User: The target is a peptidase C39 domain-containing protein from Chloroflexota.

Target sequence: MKLSVTHFRQQQPYTCLVTCVRMILAYAGQDHTEDELSNAFNTIPMWGTQPEAVISGLETLGYHGLWFENAGLERLFDLLNHGWPVIVFLRAADLPHGHTGIHAIVIIGIEGNDILYLDPTVEKELHLDIPLFLVAWANLGNQGMVAWI

Starting binder: RRLRVRWRRRDRDNPDHVLVKITLENGEILRPPIEVDPDEEEGEVEVDPEFLFADGKDIPDVYVEVVN

Structure prediction before any mutation:
Amino acid sequence: MKLSVTHFRQQQPYTCLVTCVRMILAYAGQDHTEDELSNAFNTIPMWGTQPEAVISGLETLGYHGLWFENAGLERLFDLLNHGWPVIVFLRAADLPHGHTGIHAIVIIGIEGNDILYLDPTVEKELHLDIPLFLVAWANLGNQGMVAWI
Amino acid sequence: RRLRVRWRRRDRDNPDHVLVKITLENGEILRPPIEVDPDEEEGEVEVDPEFLFADGKDIPDVYVEVVN
């Protein structure tokens, strides 16, 4: 199964999380610019955006967010089946063509043995083998984030 | 429907801000957008249970921690 999430490319090297939130809000029918969300989430140039600041900023914008950790693949499957794309945190080096540092991507589906995702640095839909994804996800504590209106 | 979670501070520390952390029985940790007043020693918050995925099951036992 796969959710029809519109891809956006991050406009700054430090805005991967902001851009992921932009994608899931757009999926929920709420359009924002990266600059608007960077301001709402107190993004610090070159340092990026704290997950707790996203949660606080979503509430200020009149939305809701949930940040979770130590989750399993079943949680992702349940969220996707209920129509919620999921932001996850990975080390960029654990992804194909990844660079160093902490990175955020949007999980949009699970089909066969693949996780389907959107990466703010690459303008196309990507996939990763589930066992490889699970190892990468575990390296940062199986964290995820969702948002809703 | 919202899950109502009562909390009580175990430590008498008074940090600048305090966040609610909910641990599910299966070890999963939820971090709702709930800040509590650092001067309060107890309170009650509502969490949207939809994310607990009560898929025909009862809401699981939870452990609440107040963190800095």

The structures and binding effects here are all model predictions, so experiments might show something different.

Round 1 makes G27L and F53Y in the binder. True or false: this variant is predicted to bind less tightly than its parent, the starting design.

Expert: True, it binds less tightly in the prediction. Leucine stiffens a strand position and tyrosine adds a hydroxyl to a loop, but neither design docks reliably, so contacts cannot explain the result. The parent stays.

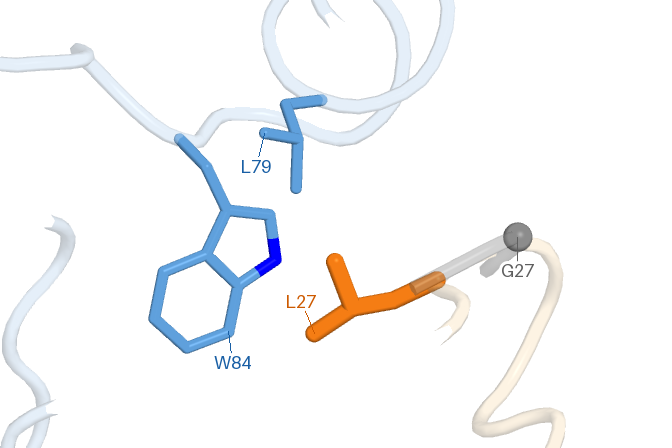
G27L near target Leu79 and Trp84, with the old binder laid onto the new pose, the old side chain gray, the new one orange and target residues blue. Dashes in these pictures mark polar contacts in a single prediction; the text follows the consensus of the predictions, so the two can differ.

User: True or false: R31V with L52A would boost predicted affinity.

Expert: False; predicted affinity goes down. Strand 3 loses a positive charge and a loop side chain shrinks, again with no dependable pose to interpret. Both mutations are dropped.

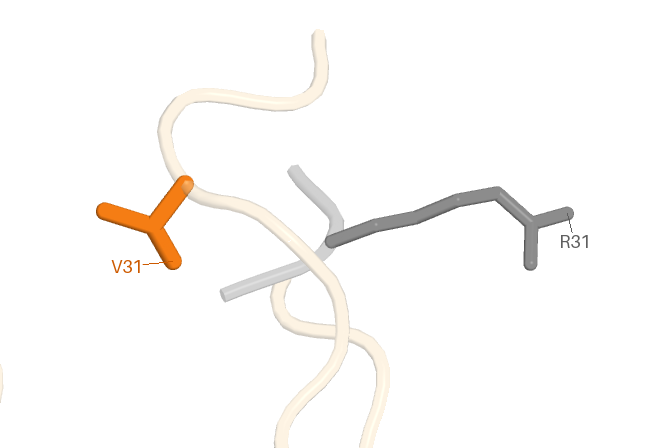
R31V, with the old binder laid onto the new pose and no target residue close enough to draw.

User: Do E28D and F53Y favour modelled binding or disfavour it?

Expert: They disfavour it. Aspartate keeps the strand's negative charge on a shorter side chain, but the binder's placement remains uncertain. Neither is kept.

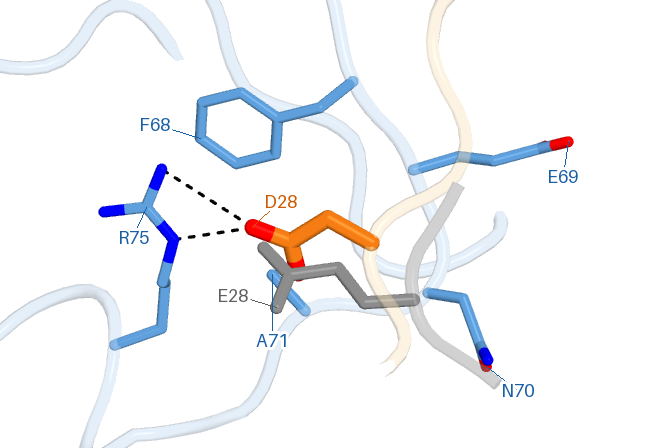
E28D with target Phe68, Glu69 and Arg75.

User: True or false: the E28W, P33S variant is expected to bind less tightly than the parent.

Expert: True, it is predicted to bind less tightly. Strand 3 gains a large aromatic ring and loses a rigid proline, without finding a definite site. The parent stands.

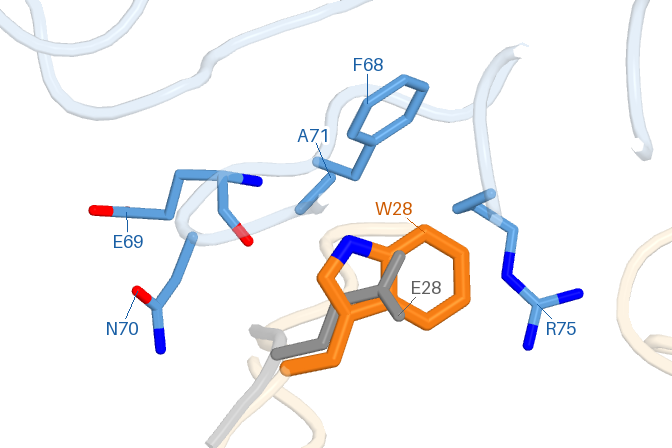
E28W with target Phe68, Glu69 and Arg75.

User: True or false: G27R, I29Q and P32E would raise computed affinity.

Expert: False; computed affinity falls. All three make strand 3 more polar, but there are no trustworthy contacts to compare. They are discarded.

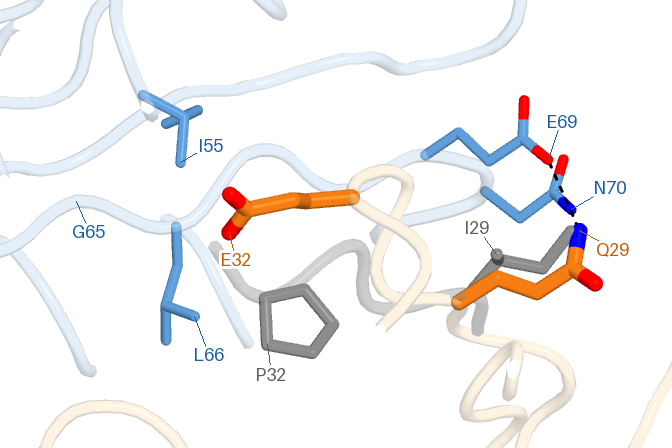
I29Q and P32E with target Ile55, Leu66 and Glu69.

User: Do E28H and D48W help or hurt predicted binding?

Expert: They hurt it. Rings replace acids on strands 3 and 4, and the docking stays too uncertain to suggest why. The starting design remains the parent.

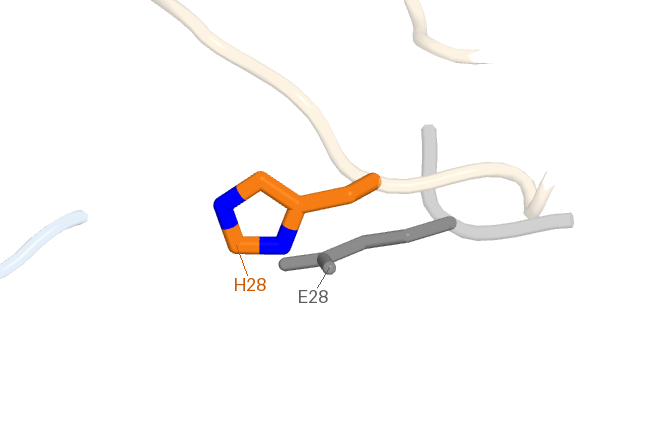
E28H, with the old binder laid onto the new pose and no target residue within drawing range.

User: True or false: the E50P, F53Y variant binds less tightly than the parent in the model.

Expert: False; it is predicted to bind more tightly. A defined pose appears, with the binder's Pro50 against target Trp148, while its Tyr53 makes no consistent contact. Proline may stiffen the loop and suit the flat aromatic ring, though its effect is not isolated. This becomes the parent.

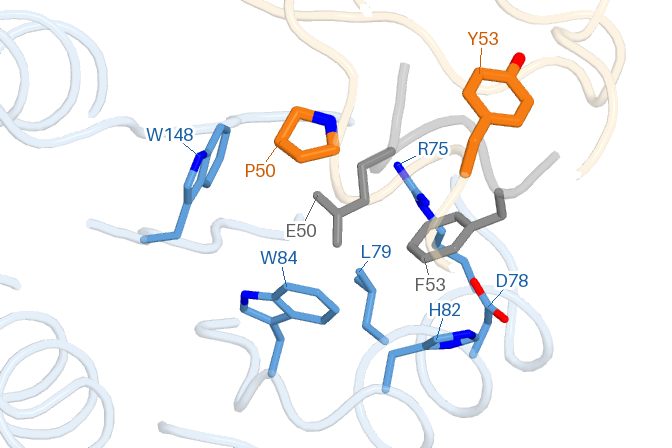
E50P and F53Y with target Arg75, His82, Trp84 and Trp148.

User: True or false: I29Y with L52M would improve predicted affinity.

Expert: False; predicted affinity drops. The parent's Ile29 rests against target Glu69 and forms a backbone hydrogen bond with it, while its Leu52 only grazes target Arg75. The variant loses its reliable pose, perhaps because tyrosine disturbs the strand pairing. Neither mutation is kept.

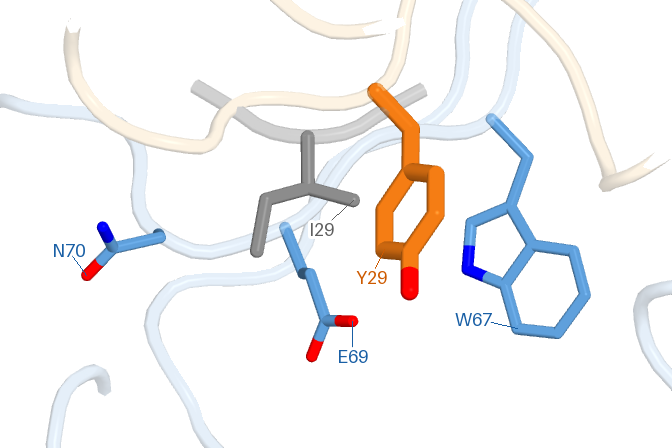
I29Y with target Trp67, Glu69 and Asn70, the variant laid onto the earlier design's pose.

User: Do R31H, P33V and L52P favour modelled binding or disfavour it?

Expert: They favour it. Like the arginine before it, binder His31 pairs backbones with target Trp67 and lies against Trp67 and Glu69, but a hydrogen bond to Glu69 replaces the salt bridge. Binder Val33 reaches target Ile55 and Glu59, where proline had no lasting contact, and binder Pro52 meets target Leu79.

The pose shifts, bringing binder Leu19 onto target Glu52 and Ile55 while giving up contacts with target Phe68, His82 and Trp148. The new nonpolar contacts may outweigh those losses. All three mutations carry forward.

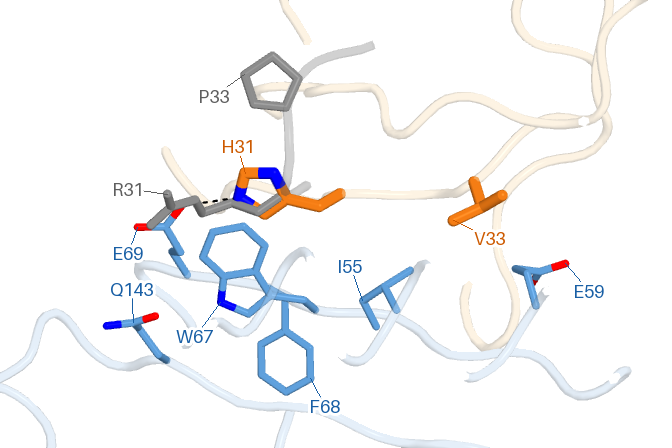
R31H and P33V with target Ile55, Glu59, Trp67 and Glu69.

User: True or false: the L19M, D55S variant is predicted to bind less tightly than the parent.

Expert: False; predicted binding is roughly equal. Binder Met19 covers target Glu52 and Ile55 as leucine does, suggesting that either greasy side chain fits. Binder position 55 has no regular contact either way, and binder His31 stops leaning on target Glu69. The parent stays.

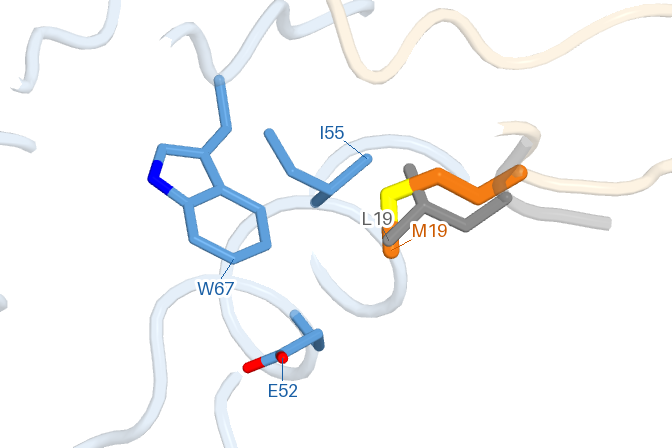
L19M with target Glu52, Ile55 and Trp67.

User: True or false: E28F with L30Q would boost computed affinity.

Expert: False; computed affinity falls sharply. The parent's Glu28 touches target Ala71 and forms a salt bridge with Arg75, while its Leu30 brushes target Leu66, Trp67 and Phe68. The variant has no settled pose, plausibly because it removes that charge pair and puts a polar group beside a hydrophobic patch. It is dropped.

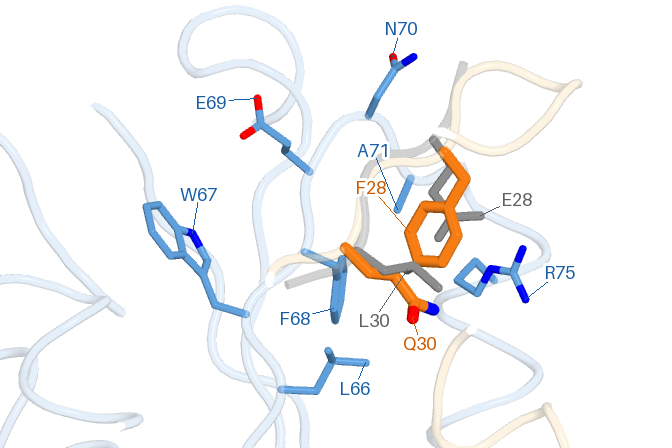
E28F and L30Q with target Leu66, Phe68 and Arg75.

User: Do N14Q, E28Y and P50A help or hurt predicted binding?

Expert: They hurt it badly. In the parent, Asn14 hydrogen-bonds to target Thr60, Glu28 pairs with target Arg75, and Pro50 sits against target Leu66. The variant no longer docks convincingly, and any of these changes could be responsible. None is retained.

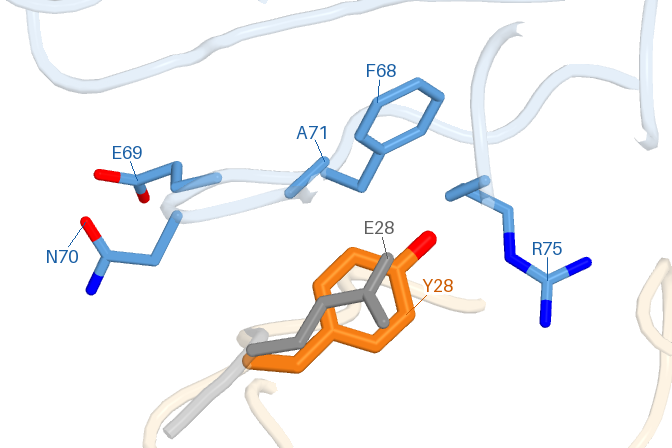
E28Y with target Phe68, Ala71 and Arg75.

User: True or false: the E28Q, K57L variant is expected to bind less tightly than the parent.

Expert: True, predicted binding is weaker. Binder Gln28 still touches target Ala71, but trades the salt bridge for hydrogen bonds to target Glu74 and Arg75. Binder position 57 makes no persistent contact before or after, so the lost charge at 28 is the likelier cause. The parent is unchanged.

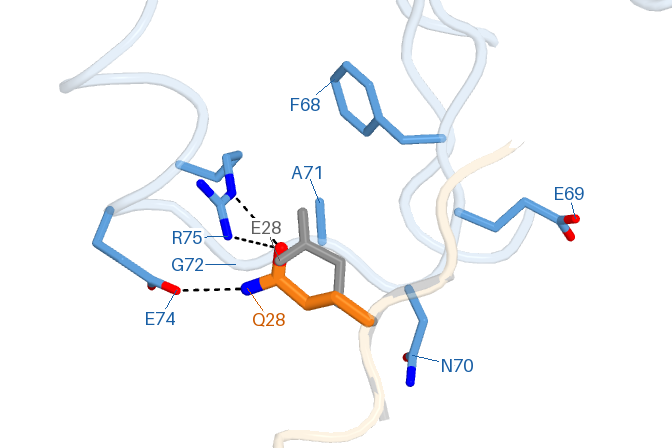
E28Q with target Ala71, Glu74 and Arg75.

User: True or false: P32K with F51E would increase modelled affinity.

Expert: True, modelled affinity goes up. Binder Pro32 only skims target Leu66, whereas Lys32 forms a salt bridge with target Glu59 and lies against Trp148. Binder Glu51 keeps phenylalanine's contact with target Trp84 and adds Trp148. Both new side chains can plausibly lay their carbon stems on a ring while leaving the charge exposed.

Binder Leu30 also settles onto target Leu66, and binder Pro52 onto target Trp84 and Val146, though binder Ile29 stops resting against target Glu69. This is the new parent.

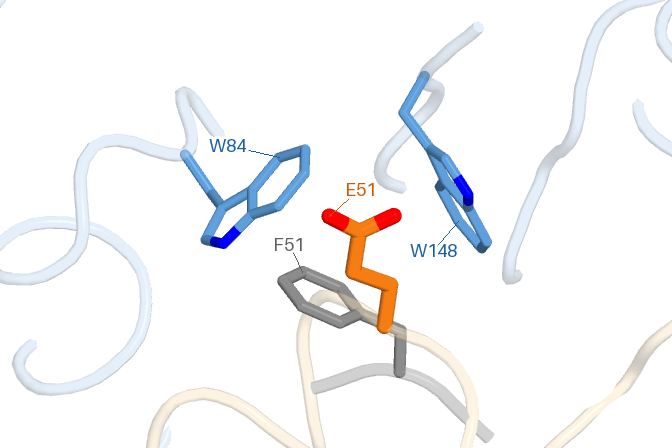
F51E with target Trp84 and Trp148.

User: Do I29A, L30A and K57R favour predicted binding or disfavour it?

Expert: They strongly disfavour it. The parent's Ile29 pairs backbones with target Glu69, its Leu30 covers target Leu66, and its Lys57 now forms a salt bridge with target Glu74. The variant's placement becomes unreliable. Arginine keeps the charge, so the alanines are more suspect: they remove hydrophobic bulk and suit strands less well. The parent stays.

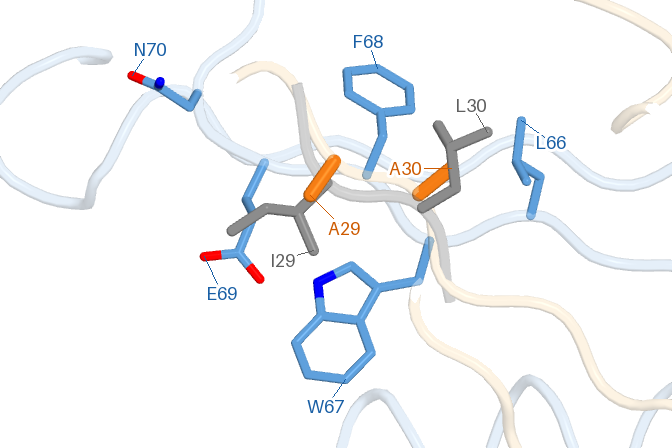
I29A and L30A with target Leu66, Phe68 and Glu69.

User: True or false: the V18Q, P49M variant is predicted to bind less tightly than the parent.

Expert: False; it binds more tightly in the model. Neither position 18 on the binder's strand 2 nor position 49 in its loop touches the target consistently, before or after, so contacts leave the gain unexplained. Both mutations are kept.

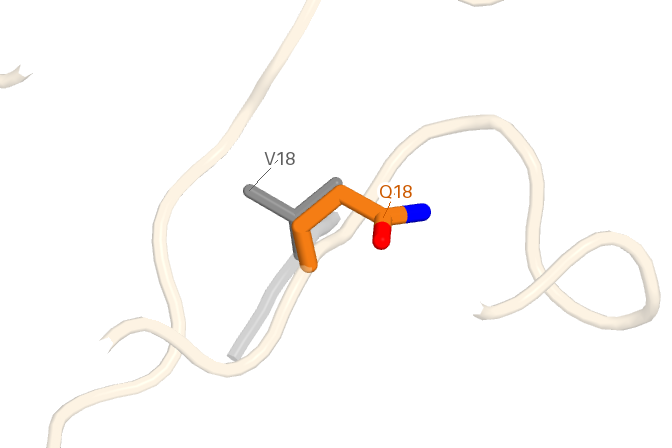
V18Q, with no target residue near enough to draw.

User: True or false: V47A with Y63D would boost predicted affinity.

Expert: False; predicted affinity goes down. Neither position holds a target contact in either design, but the nearby loop's contacts change. Binder residues 48 to 50 gain contacts with target Trp148, Leu66 and Trp84, while binder Glu51 and Pro52 leave target Trp84, and Pro52 also leaves Val146. The smaller side chains may support the fold less well. Both are dropped.

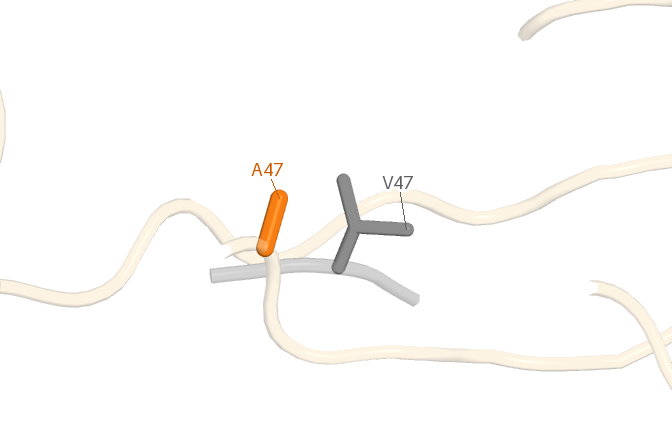
V47A, with no target residue close enough to show.

User: Which design is best overall, and what does this target want?

Expert: The best is the V18Q, P49M variant, which also carries E50P, F53Y, R31H, P33V, L52P, P32K and F51E. It is predicted to bind far better than the start, with a confidently modelled interface.

Final binder: RRLRVRWRRRDRDNPDHQLVKITLENGEILHKVIEVDPDEEEGEVEVDMPEPYADGKDIPDVYVEVVN

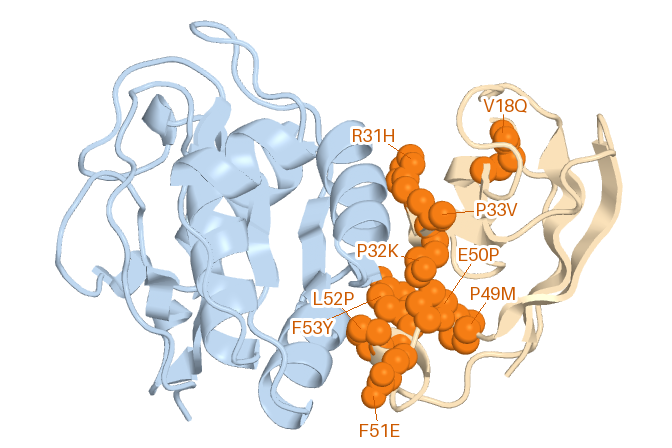
The whole final complex, with the target pale blue, the binder pale orange and side chains that differ from the start as orange spheres.

The predictions favour a binder strand running along the target's own, with backbone hydrogen bonds from binder Gly27, Ile29 and His31 to target Asn70, Glu69 and Trp67, respectively. Complementary charges flank this pairing: an acid at binder 28 for target Arg75, and lysine at binder 32 for target Glu59. Hydrophobic side chains suit binder 30, against target Leu66, and binder 19 and 33, around target Ile55.

The binder's loop covers a largely nonpolar patch, with Pro50, Glu51 and Pro52 spread over target Trp84, Val146 and Trp148. Binder Tyr53 now lies against target Leu66, Phe68 and Arg75, and binder Asp55 against target His82.

Because the mutations come in groups, individual roles remain inferences. With that caveat, the predictions argue against removing the charge at binder 28, placing tyrosine or alanine at 29, or making 30 small or polar.